Minibinder variants against a bacterial HIT domain-containing protein

The target is a bacterial HIT domain-containing protein: MSTPDFTLDPRLVKDTVPITSLKICQVLLMQDSSYPWLILVPNIPDLRDIDELNTAQRNQVMAEIDLASKALKTLFAPDKMNVANLGNIVEQLHIHIIARYKTDLAWPGPVWGKRPPVAYEAQALDALVEKLRTALTIA

The starting minibinder is: SEPLPKNAQFVYELIKTFKISKEAIIRVLIRFGLTEEEIRRVLTRLKASEERIEEIVEEVFRRLRQ

Co-folded model of the target and the binder:
């Protein structure tokens, strides 16, 4: 399916590693090893806010948020999930899905503004990408 | 040393990377079906104390008996 004029925001490209594509969303892994952190980006041009999705698109995006949340729960056994849409800096619509532990750096606050991102070690990144791709394809 | 089996290697990388809670450690050790030998190898490689290793092993197998 062609989506003329969709281009992933360069700041999202820079900060992430691609995992897979779902029916509507691209799934990206945030390059910060502090938290298991996915970003879902609906592959629809010119979207900024969630209310700009039509009903069918919104229902499908919510199903994909559910799928990604369950994948993170299965792989990481977190204490809590955080699901957020912000967009003050990168305005292209994207949804954060973050597995939280009561022991993580930011608990009980949001993950933003605590410290600079910490890169994954290569072996850890490879293992995560493979497990995430498998979990999101099978589920 | 000898390489870990794939599931044990993933669990090792996960615990090493994210500094996860003790409760979450126990859940992933069970979830991925590690044997007692594999659990001990993972925790030893993570440099857990013998006391902590025994505590975690005991709790994993207590839950599996339920």
């Amino acid at each position: 399916m062609s989506t003329p004029d969709f281009t992933l925001d360069p700041r999202l490209v820079k900060d992430t590693v691609p995992i897979t594509s779902l029916k509507i969303c691209q799934v990206l892994l945030m390059q910060d090893s502090s938290y298991p952190w996915l970003i879902l980006v609906p592959n629809i041009p010119d979207l900024r806010d969630i209310d700009e999705l039509n009903t069918a698109q919104r229902n499908q995006v919510m199903a994909e948020i559910d799928l990604a949340s369950k994948a993170l729960k299965t792989l990481f056994a977190p204490d809590k999930m955080n699901v957020a849409n912000l967009g003050n800096i990168v305005e292209q619509l994207h949804i954060h899905i973050i597995a939280r532990y009561k022991t993580d750096l930011a608990w009980p606050g949001p993950v933003w503004g605590k410290r600079p991102p910490v890169a994954y070690e290569a072996q850890a990144l490879d293992a995560l990408v493979e497990k995430l791709r498998t979990a999101l394809t099978i589920a | 040393s000898e390489p870990l089996p794939k599931n044990a290697q993933f669990v090792y990388e996960l615990i090493k990377t994210f500094k996860i809670s003790k409760e979450a450690i126990i859940r992933v050790l069970i979830r991925f079906g590690l044997t007692e030998e594999e659990i001990r190898r993972v925790l030893t490689r993570l440099k857990a104390s013998e006391e902590r290793i025994e505590e975690i092993v005991e709790e994993v197998f207590r839950r599996l008996r339920q």

All structures and outcomes here are computed predictions, not measurements.

As a variant of the starting design, which is the first baseline, Phe10Val is predicted to be a far weaker binder. Phe10, in the binder's first helix, rests against target Leu75, Ala127 and Lys131. Valine is also hydrophobic but probably too short to cover that patch. The variant has no reliable bound structure, so its own contacts are unknown.

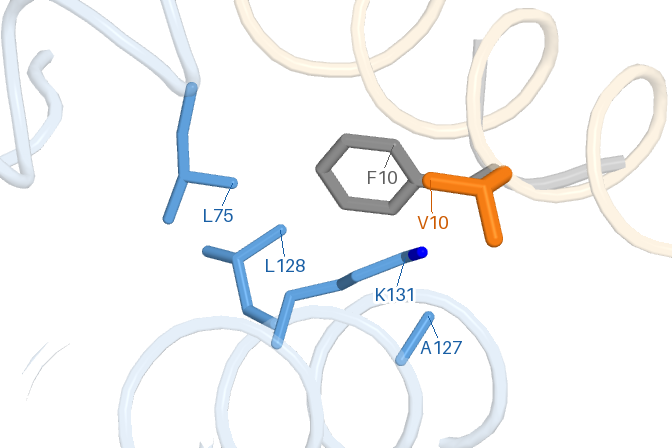
Phe10Val overlaid on the baseline pose, with the old side chain gray, the new one orange, and target Leu75, Ala127, Leu128 and Lys131 blue. Only one of the repeated predictions is pictured each time, with dashes for its possible hydrogen bonds; only those that persist from model to model count as bonds in the text.

On this prediction, Phe18Glu would make binding much weaker. Phe18, at the end of the binder's first helix, nestles among target Ser33 to Pro36, Phe76, Tyr120 and Leu128. With glutamate, the binder finds no well-defined position on the target, plausibly because burying a carboxylate in this largely aromatic, nonpolar pocket is costly.

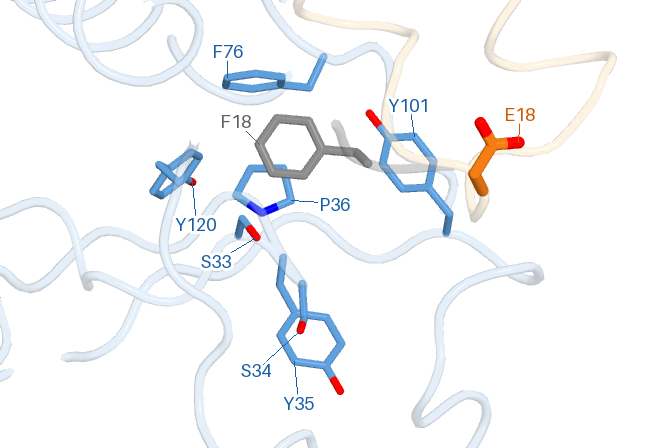
Phe18Glu overlaid on the baseline pose, among target Ser33 to Pro36, Phe76, Tyr101 and Tyr120.

The Lys16Glu variant is expected to bind far less tightly than the baseline. Lys16, on the binder's first helix, forms a salt bridge with target Glu121. Reversing the charge likely turns attraction into repulsion, although the modelled complex is too uncertain to show this.

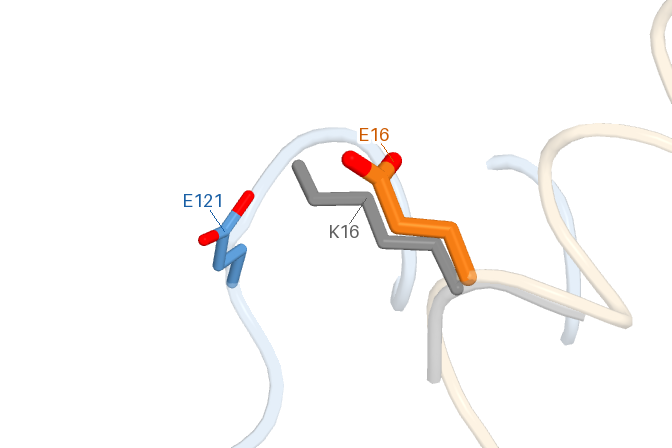
Lys16Glu beside target Glu121.

If the binder acquires Thr17Trp, the complex is predicted to be far less stable. Thr17 lies in the binder's first helix, against target Tyr120. The bulky indole may not fit where the helix runs close to the target, but there is no dependable bound arrangement in which to check for a clash.

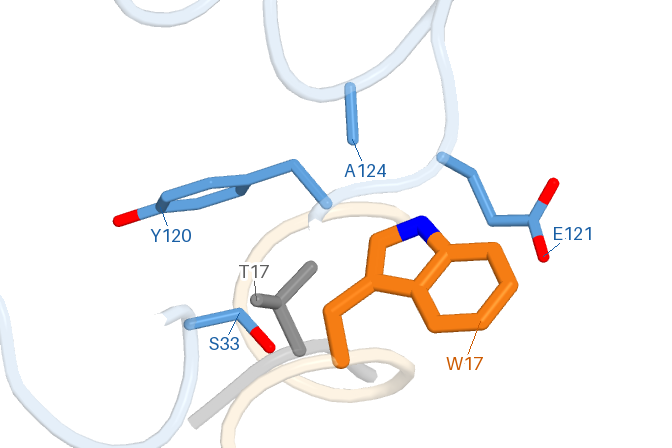
Thr17Trp with target Ser33, Tyr120, Glu121 and Ala124.

With Arg31Leu installed, the design is modelled as an inferior binder. Arg31 reaches from the binder's second helix to hydrogen bond with the backbone of target Thr74. Leucine cannot make that bond and leans on target Ala77 instead, while binder Phe18 loses touch with target Leu128. The new nonpolar contact apparently does not cover these losses.

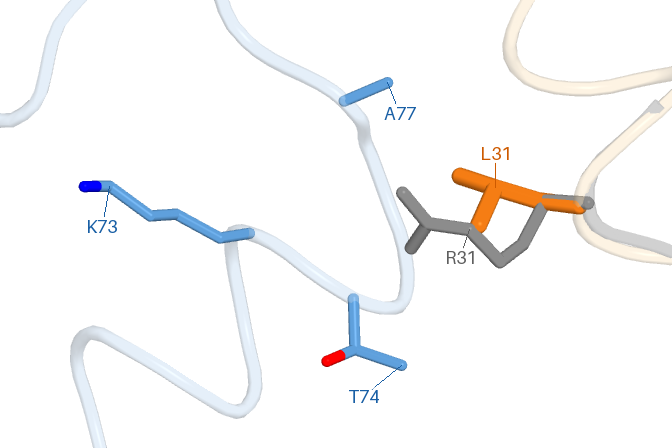
Arg31Leu near target Lys73, Thr74 and Ala77.

The Arg27Phe variant looks, in the prediction, like a worse binder than the baseline. Arg27, also on the binder's second helix, hydrogen bonds to the target backbone at Ala77 and Pro78, lies against Ala77 and forms a salt bridge with target Asp79. Phenylalanine keeps only the packing with Ala77, which suggests that arginine's charged tip supplies much of its value.

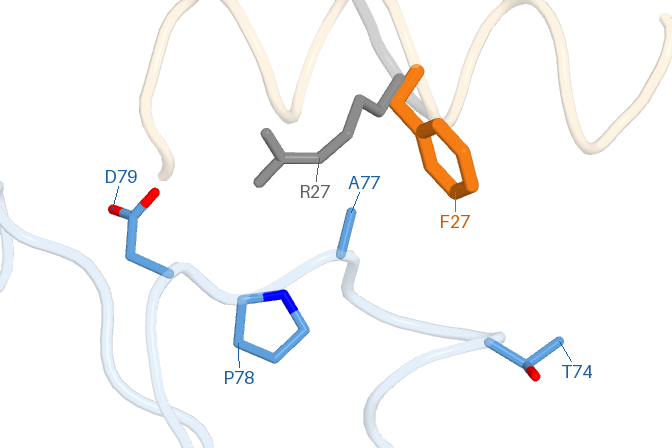
Arg27Phe with target Thr74, Ala77, Pro78 and Asp79.

Relative to the baseline, Glu13Ser gives a weaker binder by prediction. Glu13, in the binder's first helix, lies along target Gln123 and Ala124 without forming a salt bridge, so its length may be what counts. Serine offers less surface, though the variant's placement is too doubtful to say which contacts survive.

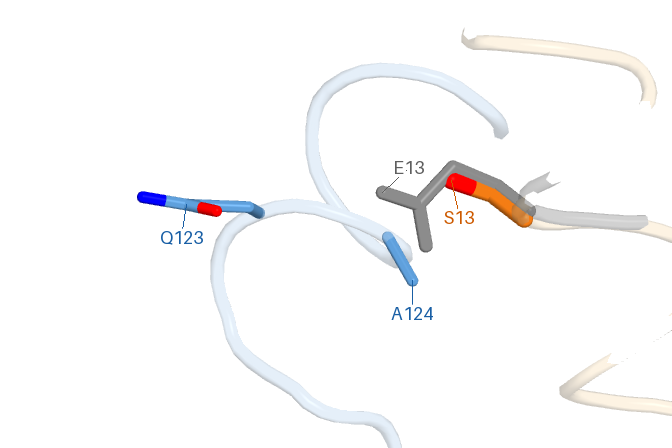
Glu13Ser beside target Gln123 and Ala124.

Phe18Lys would make binding far weaker, on this prediction. The ring that fills the pocket around target Tyr35, Phe76 and Tyr120 is gone, and no trustworthy complex emerges. Since both charges fare badly here, the likely cause is the exchange of aromatic packing for a group that prefers water.

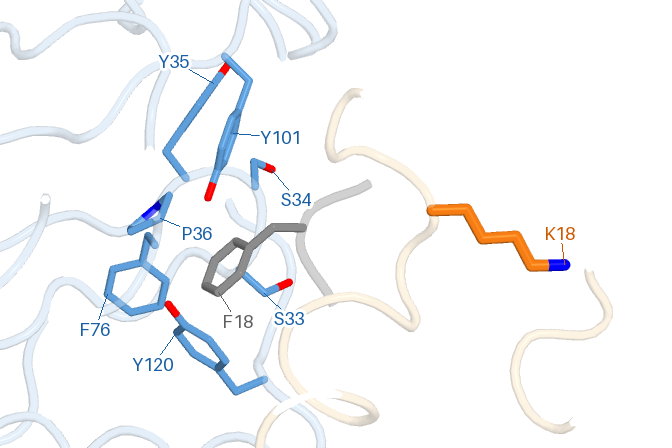
Phe18Lys overlaid on the baseline pose, among target Ser33 to Pro36, Phe76, Tyr101 and Tyr120.

The Phe10Arg variant is computed to bind much less tightly than the baseline. Its position on the target is unresolved, but arginine would bring positive charge next to target Lys131 and the nonpolar Leu75. Taken with the valine result, this suggests that the site needs both size and hydrophobicity.

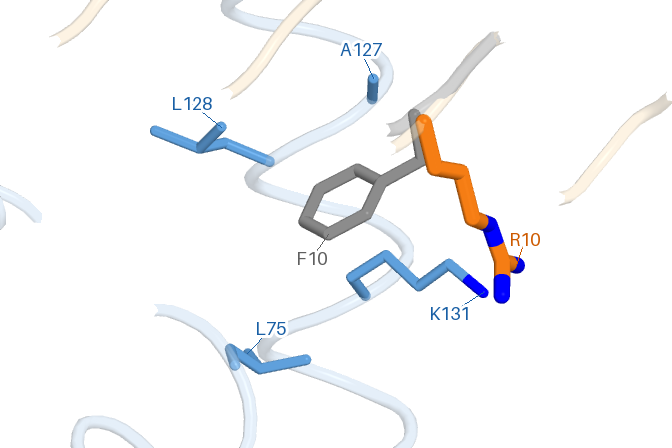
Phe10Arg overlaid on the baseline pose, with target Leu75, Ala127, Leu128 and Lys131.

Assuming the binder acquires Ile20Val, the complex is expected to be about as stable as before. Position 20 sits in the loop between the binder's first two helices, and either side chain touches target Tyr101, so isoleucine's extra carbon seems dispensable. Binder Ser21 gains packing with target Thr103, to no evident benefit. The starting design remains the baseline.

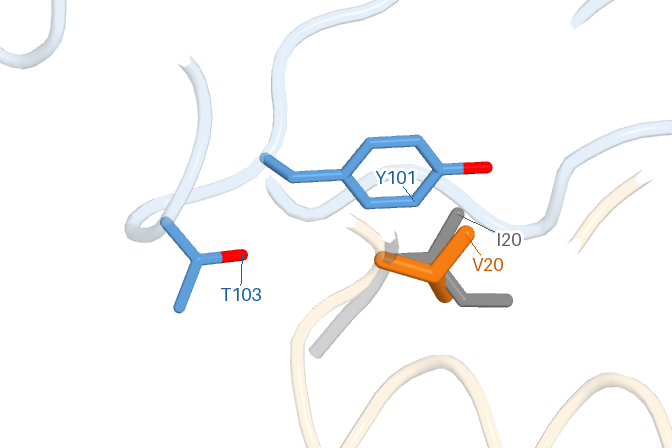
Ile20Val beside target Tyr101 and Thr103.

With Thr17Ser in place, the design is predicted to be a far inferior binder. Serine keeps the hydroxyl but lacks threonine's methyl group, which may provide the snug fit against target Tyr120. No clear binding mode is available to confirm this, but with tryptophan also faring badly, position 17 appears sensitive to size in both directions.

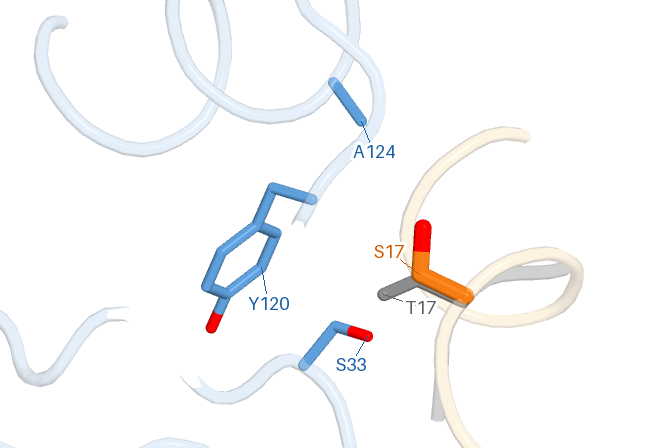
Thr17Ser with target Ser33, Tyr120 and Ala124.

The Ile20Pro variant looks like a better binder than the baseline when modelled. Proline keeps the contact with target Tyr101, while binder Phe18 gains a contact with that tyrosine and gives up target Leu128. Proline restricts the backbone and may hold the loop in a shape suited to binding, as isoleucine and valine would not. The mutation is carried forward into a new baseline.

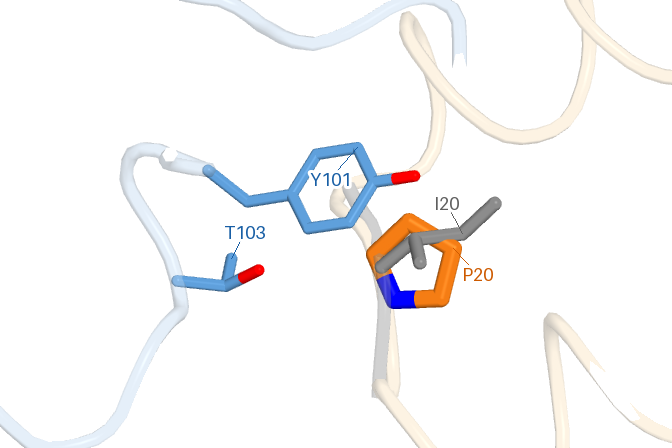
Ile20Pro beside target Tyr101 and Thr103.

As a variant of this baseline, Gln9Ala is predicted to be about equally effective at binding. Neither residue makes a lasting contact with the target from this spot in the binder's first helix, which probably explains the indifference. Gln9 stays.

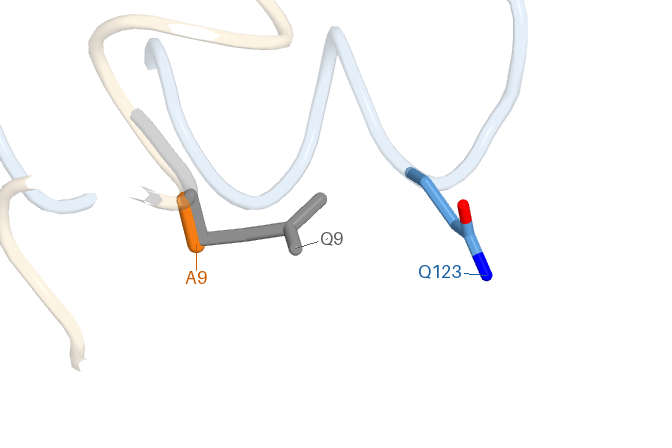
Gln9Ala with target Gln123.

On this prediction, Lys16His would make little difference to binding. The salt bridge with target Glu121 gives way to a glancing contact from histidine, which is usually uncharged. The bridge thus seems optional, and the large penalty for glutamate more likely reflects repulsion. The binder keeps Lys16.

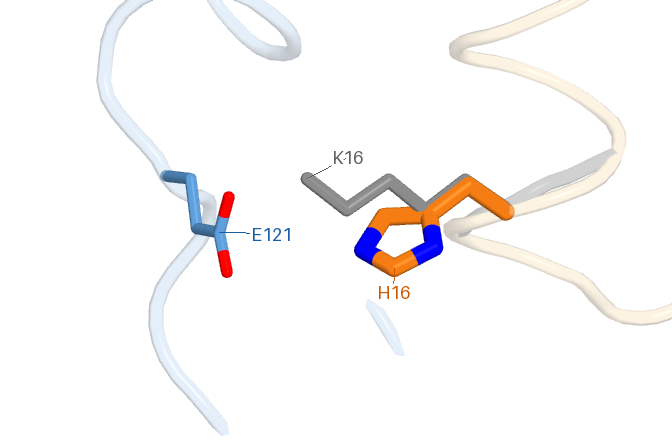
Lys16His beside target Glu121.

The Leu14Val variant is expected to bind more tightly than the baseline. Both residues meet target Phe76 from the binder's first helix, so that contact does not explain the gain. Binder Phe18 does regain target Leu128, hinting that the smaller side chain lets the nearby ring seat more fully. Val14 joins Pro20 in the baseline.

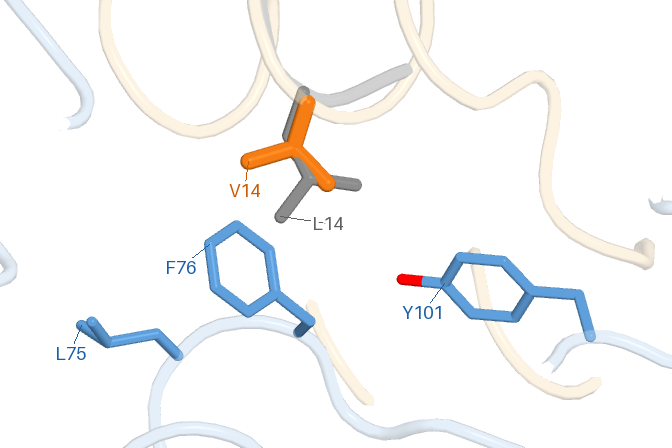
Leu14Val with target Leu75, Phe76 and Tyr101.

Should the binder acquire Phe10Trp, the modelled complex is about as stable as before. Binder Phe10 now touches target Leu75, Phe76, Ala127, Leu128 and Lys131. Tryptophan preserves all of these and adds a hydrogen bond to the Leu75 backbone. However, binder Asn7 loses its hydrogen bond to target Lys131, and binder Glu13 parts from target Gln123 and Ala124. Gains and losses seem to cancel, and Phe10 is retained.

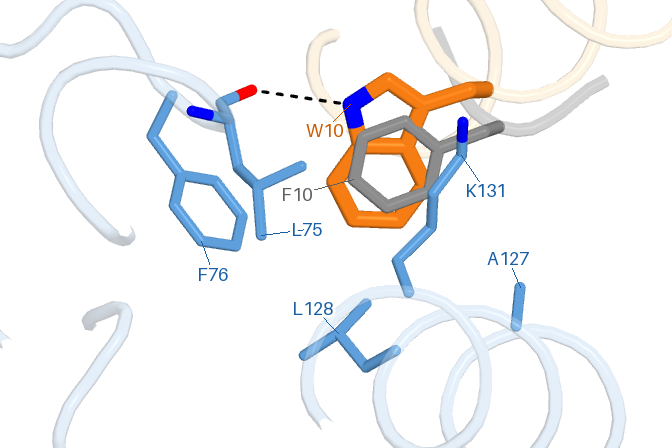
Phe10Trp among target Leu75, Phe76, Ala127, Leu128 and Lys131.

With Phe32Gln installed, the design is predicted to be a superior binder. Phe32, in the binder's second helix, rests on target Leu75, whereas glutamine hydrogen bonds to target Lys131 and the backbone of target Thr74. An amide can both donate and accept hydrogen bonds, which may suit this polar spot better than a ring. Binder Arg31 also gains contact with target Ala77, while binder Phe10 loses target Ala127 and binder Ser21 loses its backbone hydrogen bond to target Thr103. The mutation is kept.

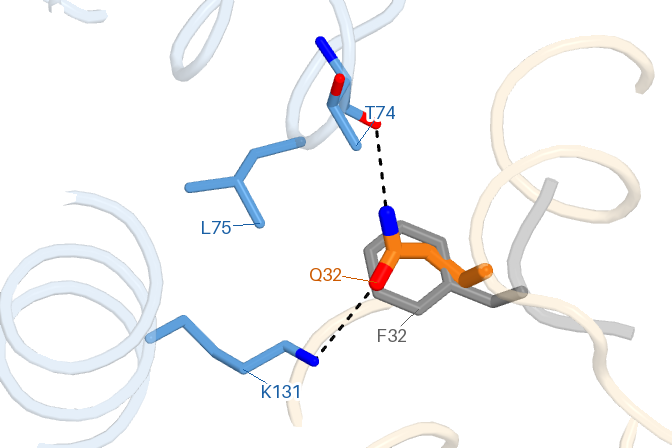
Phe32Gln with target Thr74, Leu75 and Lys131.

The best design overall is Leu14Val/Ile20Pro/Phe32Gln, which has a confidently modelled interface and is predicted to bind far better than the start: SEPLPKNAQFVYEVIKTFKPSKEAIIRVLIRQGLTEEEIRRVLTRLKASEERIEEIVEEVFRRLRQ

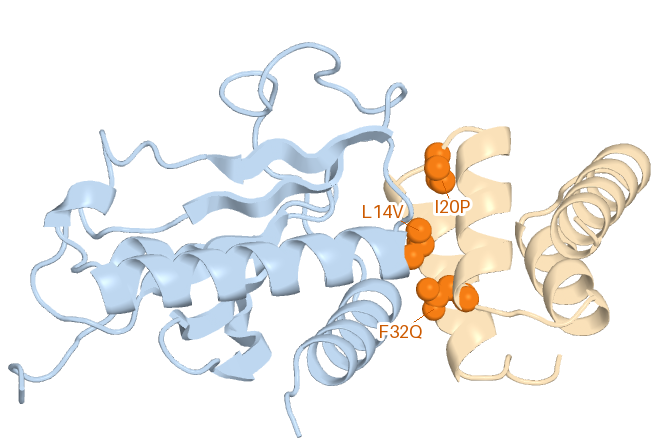
The whole final complex, with the target pale blue, the binder pale orange and the Leu14Val/Ile20Pro/Phe32Gln side chains as orange spheres.

Against this target, the predictions favor aromatic anchors on the binder's first helix: phenylalanine at 18 for the pocket lined by target Tyr35, Pro36, Phe76 and Tyr120, and phenylalanine or tryptophan at 10, over target Leu75 and Lys131. Between them, they favor glutamate over serine at 13, a compact valine at 14 and threonine at 17. Proline is preferred at loop position 20, beside target Tyr101. On the second helix they favor polar side chains that can reach the target backbone, namely Arg27, Arg31 and Gln32, with Arg27 also pairing with target Asp79 and Gln32 with target Lys131.

The predictions tolerate alanine at binder position 9 and histidine at 16. They disfavor a charged residue at either anchor, a small side chain at 10, enlarging or trimming Thr17, a negative charge facing target Glu121, and hydrophobic replacements for the arginines at 27 and 31.